Notes on an antibody Fv against the response regulator receiver protein of Caballeronia choica

An arginine exposed on a helix stands out at this site. It offers a long, positively charged side chain that a binder can pack against or hydrogen-bond to, but that gives little reward to another positive charge. The target is the response regulator receiver protein from Caballeronia choica, possibly one domain of it. The binder is an antibody Fv made of a VH and a VL chain. Everything below, structures and rankings alike, is the output of a structure prediction model, and no experiment has tested it.

Target: MQASTHHRSIHRLWTSRSFAAVRPPLAALIVDDDDALTAALEDVLRSEGLEPRIVHGGADALRVTQFWTPHVVVLDIQMPEFDGFRVAQALRTSPRLSLVPIIAHTSLAEREVVARGKACGMDAYCRKGDSPRVLLRLIRQVAPTDG
Starting design: VH: DVQLQESGPSLVKPSQTLSLTCSVTGDSKGIIIWSWIRKFPGNRLEYMGYVLLGVYTYYNPSLKSRISITRDTSKNQYYLDLNSVTTEDTATYYCANGGFDYWGQGTLVTVSA VL: DIVLTQSPATLSVTPGNSVSLSCRASQSVRSDLHWYQQKSHESPRLLIKAASTLMSGIPSRFSGSGSGTDFTLSINSVETEDFGMYFCQQVRSLPHTFGGGTKLEIK

Modelled complex:
Amino acid sequence: MQASTHHRSIHRLWTSRSFAAVRPPLAALIVDDDDALTAALEDVLRSEGLEPRIVHGGADALRVTQFWTPHVVVLDIQMPEFDGFRVAQALRTSPRLSLVPIIAHTSLAEREVVARGKACGMDAYCRKGDSPRVLLRLIRQVAPTDG
Amino acid sequence: DVQLQESGPSLVKPSQTLSLTCSVTGDSKGIIIWSWIRKFPGNRLEYMGYVLLGVYTYYNPSLKSRISITRDTSKNQYYLDLNSVTTEDTATYYCANGGFDYWGQGTLVTVSA
Amino acid sequence: DIVLTQSPATLSVTPGNSVSLSCRASQSVRSDLHWYQQKSHESPRLLIKAASTLMSGIPSRFSGSGSGTDFTLSINSVETEDFGMYFCQQVRSLPHTFGGGTKLEIK
Repeated sequence: MQASTHHRSIHRLWTSRSFAAVRPPLAALIVDDDDALTAALEDVLRSEGLEPRIVHGGADALRVTQFWTPHVVVLDIQMPEFDGFRVAQALRTSPRLSLVPIIAHTSLAEREVVARGKACGMDAYCRKGDSPRVLLRLIRQVAPTDG
Repeated sequence: DVQLQESGPSLVKPSQTLSLTCSVTGDSKGIIIWSWIRKFPGNRLEYMGYVLLGVYTYYNPSLKSRISITRDTSKNQYYLDLNSVTTEDTATYYCANGGFDYWGQGTLVTVSA
Repeated sequence: DIVLTQSPATLSVTPGNSVSLSCRASQSVRSDLHWYQQKSHESPRLLIKAASTLMSGIPSRFSGSGSGTDFTLSINSVETEDFGMYFCQQVRSLPHTFGGGTKLEIK
């Protein structure tokens, strides 16, 4: 388990649990209604050999996971009607999906979301607006490829 | 194991509401989407819609807002209501989960005067 | 709506031979395509999910391939219990649409 001890954290693990190794290619579900952001994330993640899948809302995230299991979920918090906290709670009710790592990826400051994010079963936090490399590093941390 | 069973009338008159029940038995934990599908004479299948988490719905626009899908968690049942039916609504009706790995046996509903 | 076109409409085969059934989508569904078998007076049975994932309990003579717009269900060495209707379904976009089906019948 890792935690940042430096000044202000822009990314952080919220849990001390162990994460199971995954078999490549790493399947990442990206849940965010921002077209430009998700297009940029898709490009970066694919260039690194990951298989991102973009959905633009919480209902679609839950629908696709009925027949598909991602290795990690990158989850925006502020979405209309079906926010990221509710998506995380719903994923936690499924035995198949309950251990899939969830990274909160949001423009909100960590202090605004950490208490509820942890209560809803989110595993990590990454603030929007930074290099996609920060998010990629966190993805590899929660979905390691070698066991 | 999950088992689904449709029930309801086999004959409905035009302009009435078709009401069907899907009864769920077995371990349905983690199943959060419940769908209705129908099969017309001639083997054409149509996805009708779903209810998600008992409250959020999607309805196929082809049904022109005649459709309602609801869930009663205390009875482990969910329901289809189709208003203002015509003979073109004659079909075999199926309930299924969101992963489509569980289907009911199907119930034929004939709409006829 | 995404239109799925299945071909051929009817396929006559002698048991023991192999067949391939085609499903073509009007636009990309990536890998979000399911295959079903439906025998007379039965409900659809999910054979293949997500283009190529064989469901538990389905014989290994069934396989699925393809992505994007062109998909194939293959049955290696057809057995008598395999005769019936086969449908594809896309689950990429709502409404989830189905193909018109292929009838597999004994030659």

Residues are numbered sequentially along each chain. The arginine is target R63. In the starting design, VH I33 and VL L94 and H96 packed on it, while the backbones of VL V91 and R92 hydrogen-bonded to it. Nearby, VH I32, L52 and L53 covered the greasy patch formed by target A59, L62, F82 and A90, and VL D32 formed a salt bridge with target R53. Each round below was compared with the baseline, meaning the best design up to that point.

Round 1 made the replacement S28T in the first VH loop. S28 had no steady contact with the target. The variant ranked better and became the baseline. T28 had no steady contact either, so the contacts do not explain the gain.

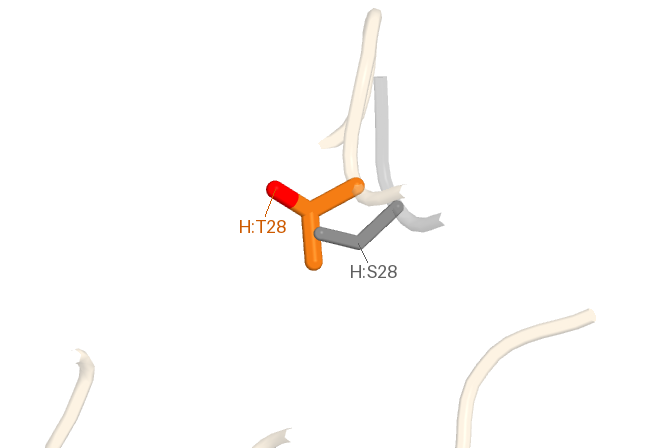
VH S28T, with the old side chain in gray and the new one in orange; no target residue, which would be blue, is close enough to be drawn. Here and below, any dashes link polar atoms that lie close in one sampled model; the text counts only contacts that most of the models share.

Round 2 made the replacement I31K in the same VH loop, where I31 only grazed target Q66. This was predicted to be advantageous, and K31 was carried forward. The lysine touched Q66 as lightly as the isoleucine had. Next to it, the backbone of G30 gained a hydrogen bond to Q66, while I32 no longer packed there. Lysine may simply suit an edge position better than a greasy side chain does.

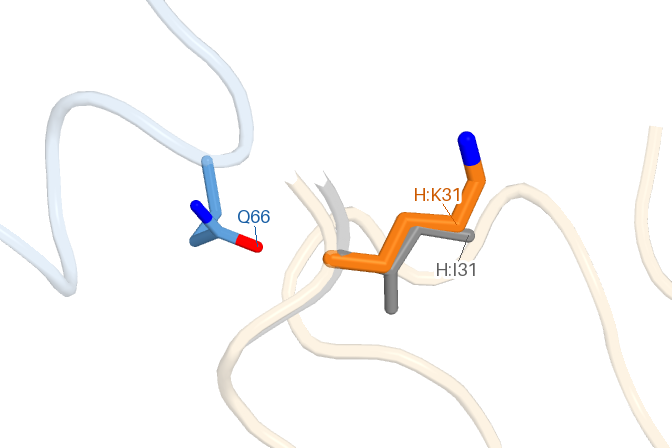
VH I31K beside target Q66.

Round 3 combined K29R + I32L in VH with H96Y in VL. K29 had made slight contact with target T93 and P95, I32 had packed on L62, and H96 had packed on R63. The trio was predicted to bind better than the baseline and replaced it. R29 now packed on P95. L32 covered L62, Q66 and A90, and its backbone hydrogen-bonded to Q66. Y96 hydrogen-bonded to R63, although the backbone bonds from VL V91 and R92 to that arginine were lost. The broader contacts probably helped, but the round cannot say which replacement mattered most.

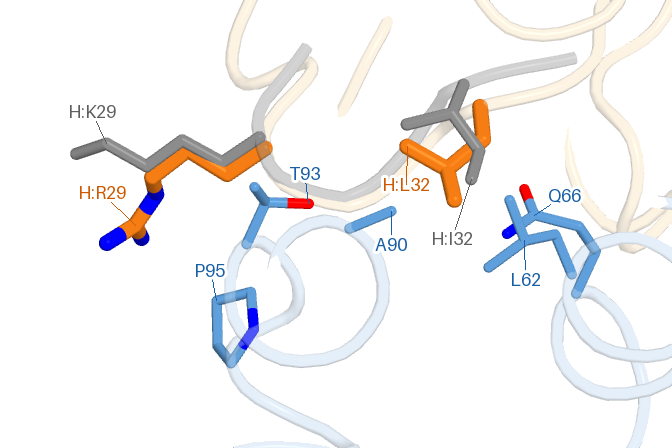
VH I32L and K29R near target L62, Q66, A90, T93 and P95.

Round 4 tried G30Q + G99E in VH with D32E in VL. The backbone of G30 had hydrogen-bonded to target Q66 and to the backbone of T93, G99 had lightly touched Q66 and F67, and D32 had held R53 in a salt bridge. The set ranked far lower, so the baseline stood. E32 kept the salt bridge, Q30 packed on P95 and E99 packed on Q66, but the G30 backbone bonds were gone, as was L32's hold on Q66. That loss may account for the drop, though the three changes cannot be separated.

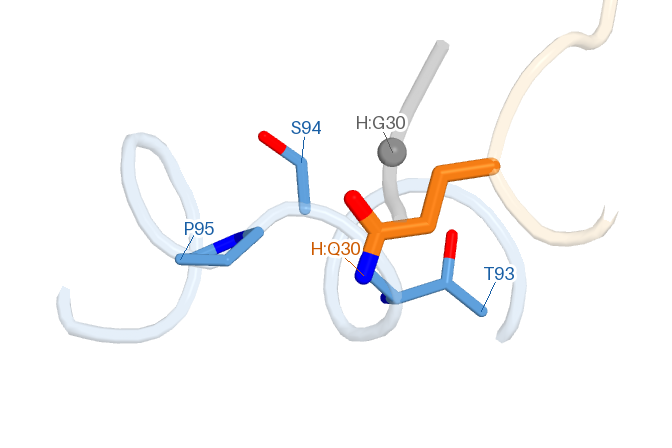
VH G30Q near target T93, S94 and P95.

Round 5 tested G98H in the third VH loop, where G98 lightly touched target Q66 and F67. The replacement was expected to hurt badly and was dropped. H98 did pack on R63, Q66 and F67, so more contact did not mean a better design. A likely reason is that the bulk of a histidine is poorly accommodated where glycine had been.

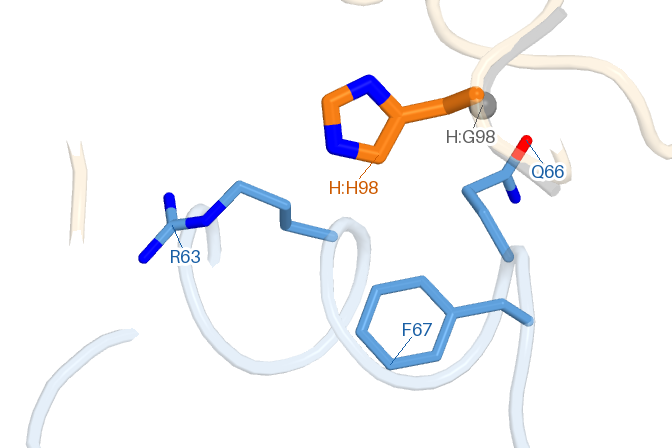
VH G98H near target R63, Q66 and F67.

Round 6 put a tyrosine at VH L32, which packed on target L62, Q66 and A90 and hydrogen-bonded to Q66 through its backbone. L32Y ranked worse, and leucine stayed. Y32 packed on the same three residues, and its side chain now made the hydrogen bond to Q66. The larger, more polar ring may sit less comfortably on this greasy patch.

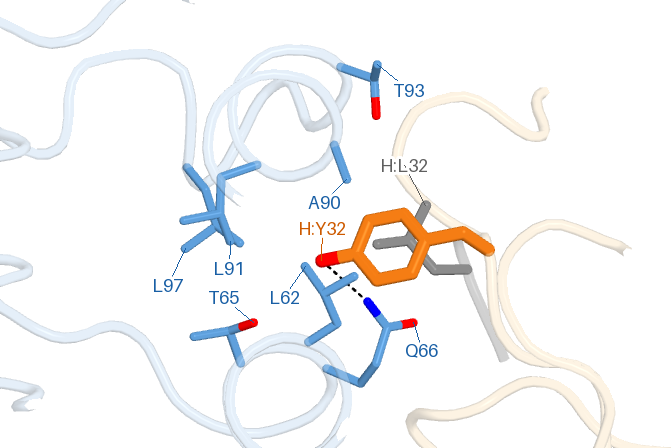
VH L32Y among target L62, T65, Q66, A90, L91, T93 and L97.

Round 7 joined three VH replacements, G30S + L32V + L52T. G30 supplied the backbone bonds to target Q66 and T93, L32 packed on L62, Q66 and A90, and L52 packed on A59, L62 and F82. Together they were predicted to be severely damaging, and none was kept. The model did not settle on a reliable placement for the variant, so its new contacts cannot be read. All three new side chains are small, and two are polar, so lost greasy coverage is a plausible cause, but no single change can be blamed.

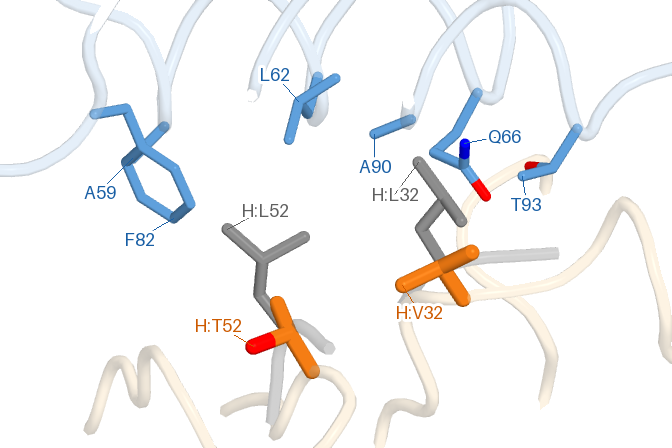
VH L32V and L52T, laid onto the earlier design's pose, near target A59, L62, Q66, F82, A90 and T93.

Round 8 enlarged three greasy residues, with L53W in VH and V91M + L94W in VL. L53 packed on target F82, V91 on F67 and L94 on R63. The variant was predicted to bind far worse, leaving the baseline as it was. Again no trustworthy placement emerged. Crowding by the larger side chains is possible, but the round does not show which one was at fault.

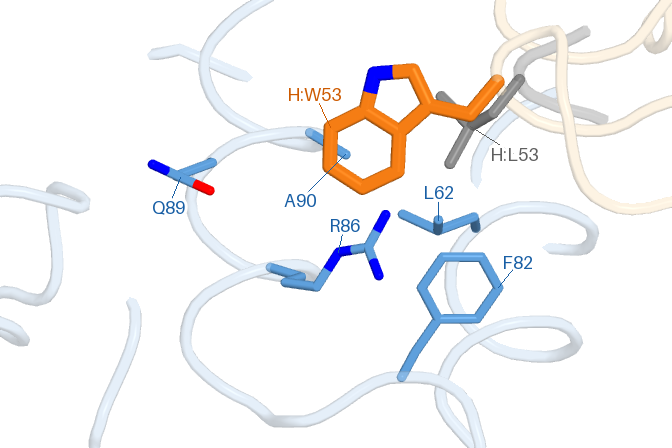
VH L53W near target L62, F82, R86, Q89 and A90.

Round 9 replaced VH G99, which brushed target Q66 and F67, with histidine. G99H ranked far below the baseline and was not adopted. The predicted binding arrangement was no longer dependable, so there are no contacts to compare. As at the neighboring G98, added bulk is the simplest suspect.

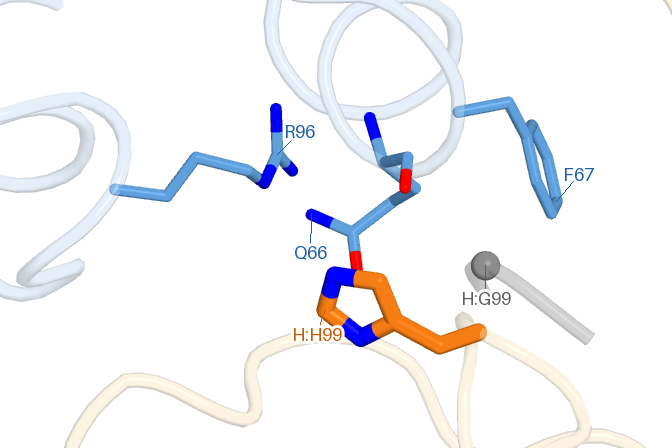
VH G99H near target Q66, F67 and R96.

Round 10 combined G30T + Y56W in VH with R92N in VL. G30 made its two backbone bonds to target Q66 and T93, Y56 packed on F82, and R92 lay near the like-charged R53. The combination was expected to hurt a great deal, and the baseline carried on unchanged. W56 packed on E81 and F82, N92 made only light contact with R53 and R63, and T30 only grazed T93 and P95. The G30 bonds disappeared, along with L32's contacts to Q66, which may have outweighed the wider reach of the tryptophan.

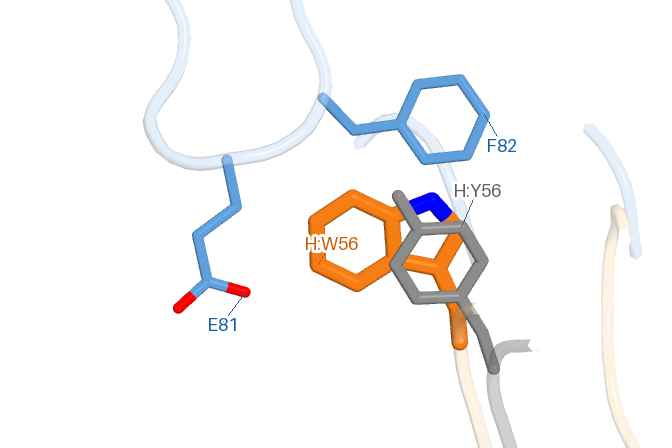
VH Y56W near target E81 and F82.

Round 11 returned to VL R92 alone, still close to target R53 with the same charge, and made it tryptophan. R92W ranked about level with the baseline, which was retained. W92 only skimmed R63. Removing the like charge may have eased some repulsion, but the new ring found little to hold.

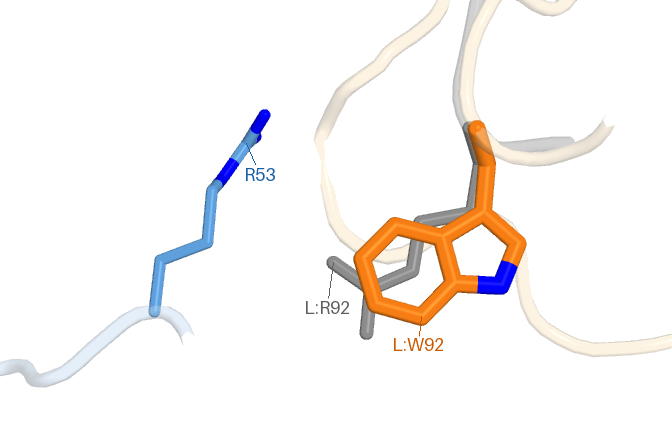
VL R92W near target R53.

Round 12 made the small replacement V91I in VL, where V91 packed on target F67. It was predicted to be tolerated, with no clear change in rank, and V91 stayed. I91 packed on F67 just as before, as might be expected from two greasy side chains of similar size.

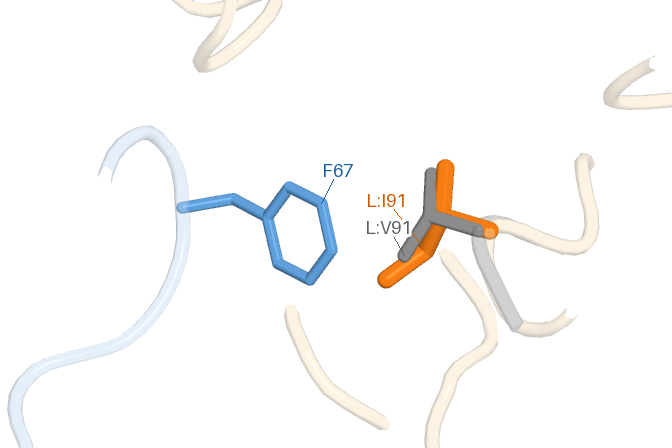
VL V91I against target F67.

Round 13 changed VH R29, which packed on target P95, to leucine. R29L ranked lower, and the arginine was kept. L29 still packed on P95, so that contact alone does not explain the result. The loss of a positive charge is one possible reason.

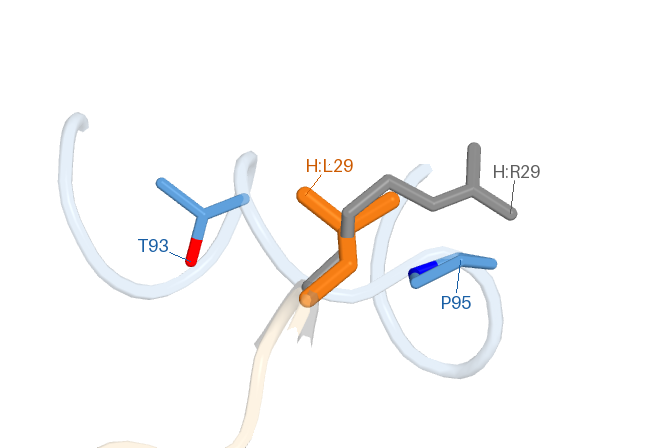
VH R29L near target T93 and P95.

Round 14 removed the acid at VL D32, the partner of target R53 in a salt bridge, by replacing it with alanine. D32A was predicted to be strongly damaging, and the aspartate remained. A32 had no steady contact with the target. Because this was the only change, the drop can be tied to this position, most likely to the lost charge pairing.

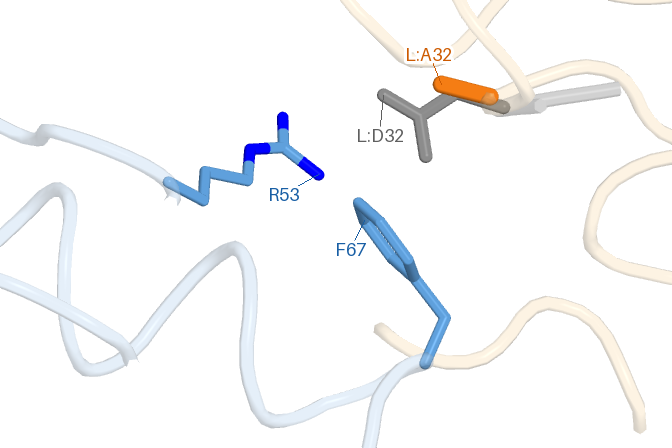
VL D32A near target R53 and F67.

Round 15 trimmed VH I33, which packed on target R63 and Q66, to valine. I33V ranked about the same, so the baseline did not move. V33 still packed on Q66 and gained a backbone hydrogen bond to it, but no longer packed on R63. The gain and the loss may roughly cancel.

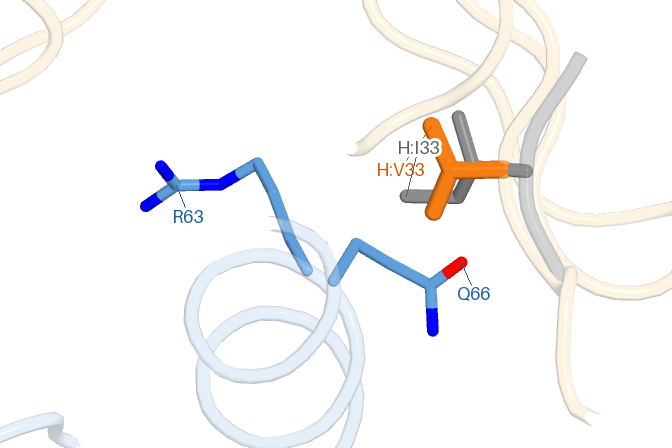
VH I33V near target R63 and Q66.

Round 16 tried lysine at VH G98, where glycine made only light contact with target Q66 and F67. G98K ranked far worse and was rejected. The model gave no dependable placement for it. A long, charged side chain probably fits poorly here, especially with R63 close by.

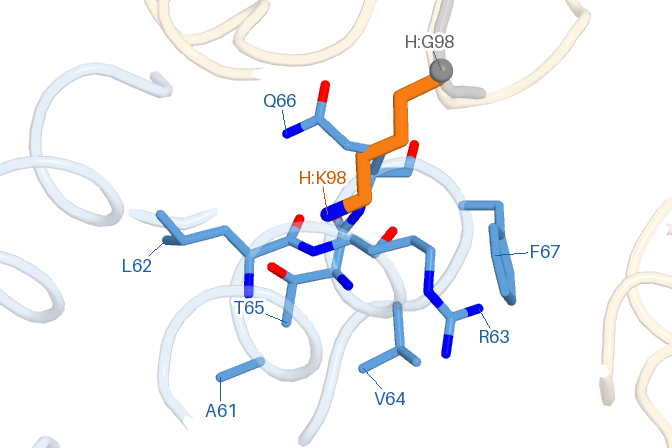
VH G98K, laid onto the earlier design's pose, near target A61, L62, R63, V64, T65, Q66 and F67.

The best design overall was therefore the one from round 3, carrying S28T, K29R, I31K and I32L in VH and H96Y in VL. It was predicted to bind far better than the starting design.

Final design: VH: DVQLQESGPSLVKPSQTLSLTCSVTGDTRGKLIWSWIRKFPGNRLEYMGYVLLGVYTYYNPSLKSRISITRDTSKNQYYLDLNSVTTEDTATYYCANGGFDYWGQGTLVTVSA VL: DIVLTQSPATLSVTPGNSVSLSCRASQSVRSDLHWYQQKSHESPRLLIKAASTLMSGIPSRFSGSGSGTDFTLSINSVETEDFGMYFCQQVRSLPYTFGGGTKLEIK

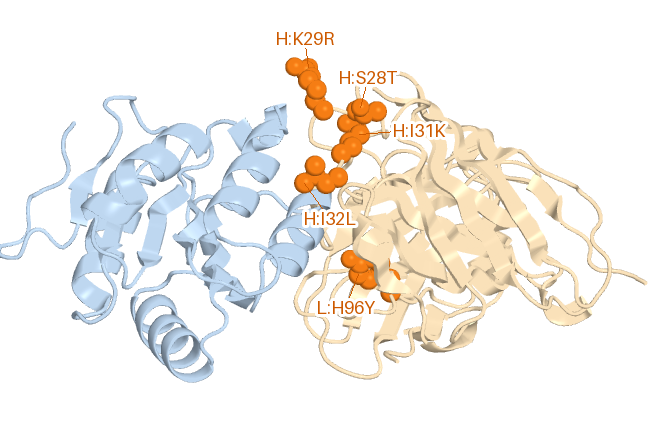
The whole final complex, with the target in pale blue, the binder in pale orange and the side chains that differ from the start as orange spheres.

Taken together, the predictions favor a binder that meets this target with a greasy center and a well-placed acid. The clearest single requirement is an acid at VL position 32 to pair with target R53. Aspartate is the safe choice, because alanine ranked far worse and glutamate, though it kept the salt bridge, was tried only in a losing group. At VH position 32, leucine is favored over tyrosine for covering L62 and A90. VH L52 and L53 extend that greasy cover to F82, but their replacements were tested only in groups, so their individual weight is unknown. At VH position 29, arginine is favored over leucine. VH G98 and G99 are best left as glycine, since every larger side chain tried at either place went with a much lower rank, although G99E was never tested alone. G30 also looks worth keeping for its backbone bonds to Q66 and T93, with the same caution, because all its replacements came in groups. There is more freedom at VH I33 and VL V91, where a similar greasy side chain was tolerated, and at VL R92, where tryptophan was neutral. Y96 in VL offers R63 a hydrogen bond, but its own share of the gain was not isolated. The main things to avoid are bulk at the VH glycines and the loss of the acid facing R53.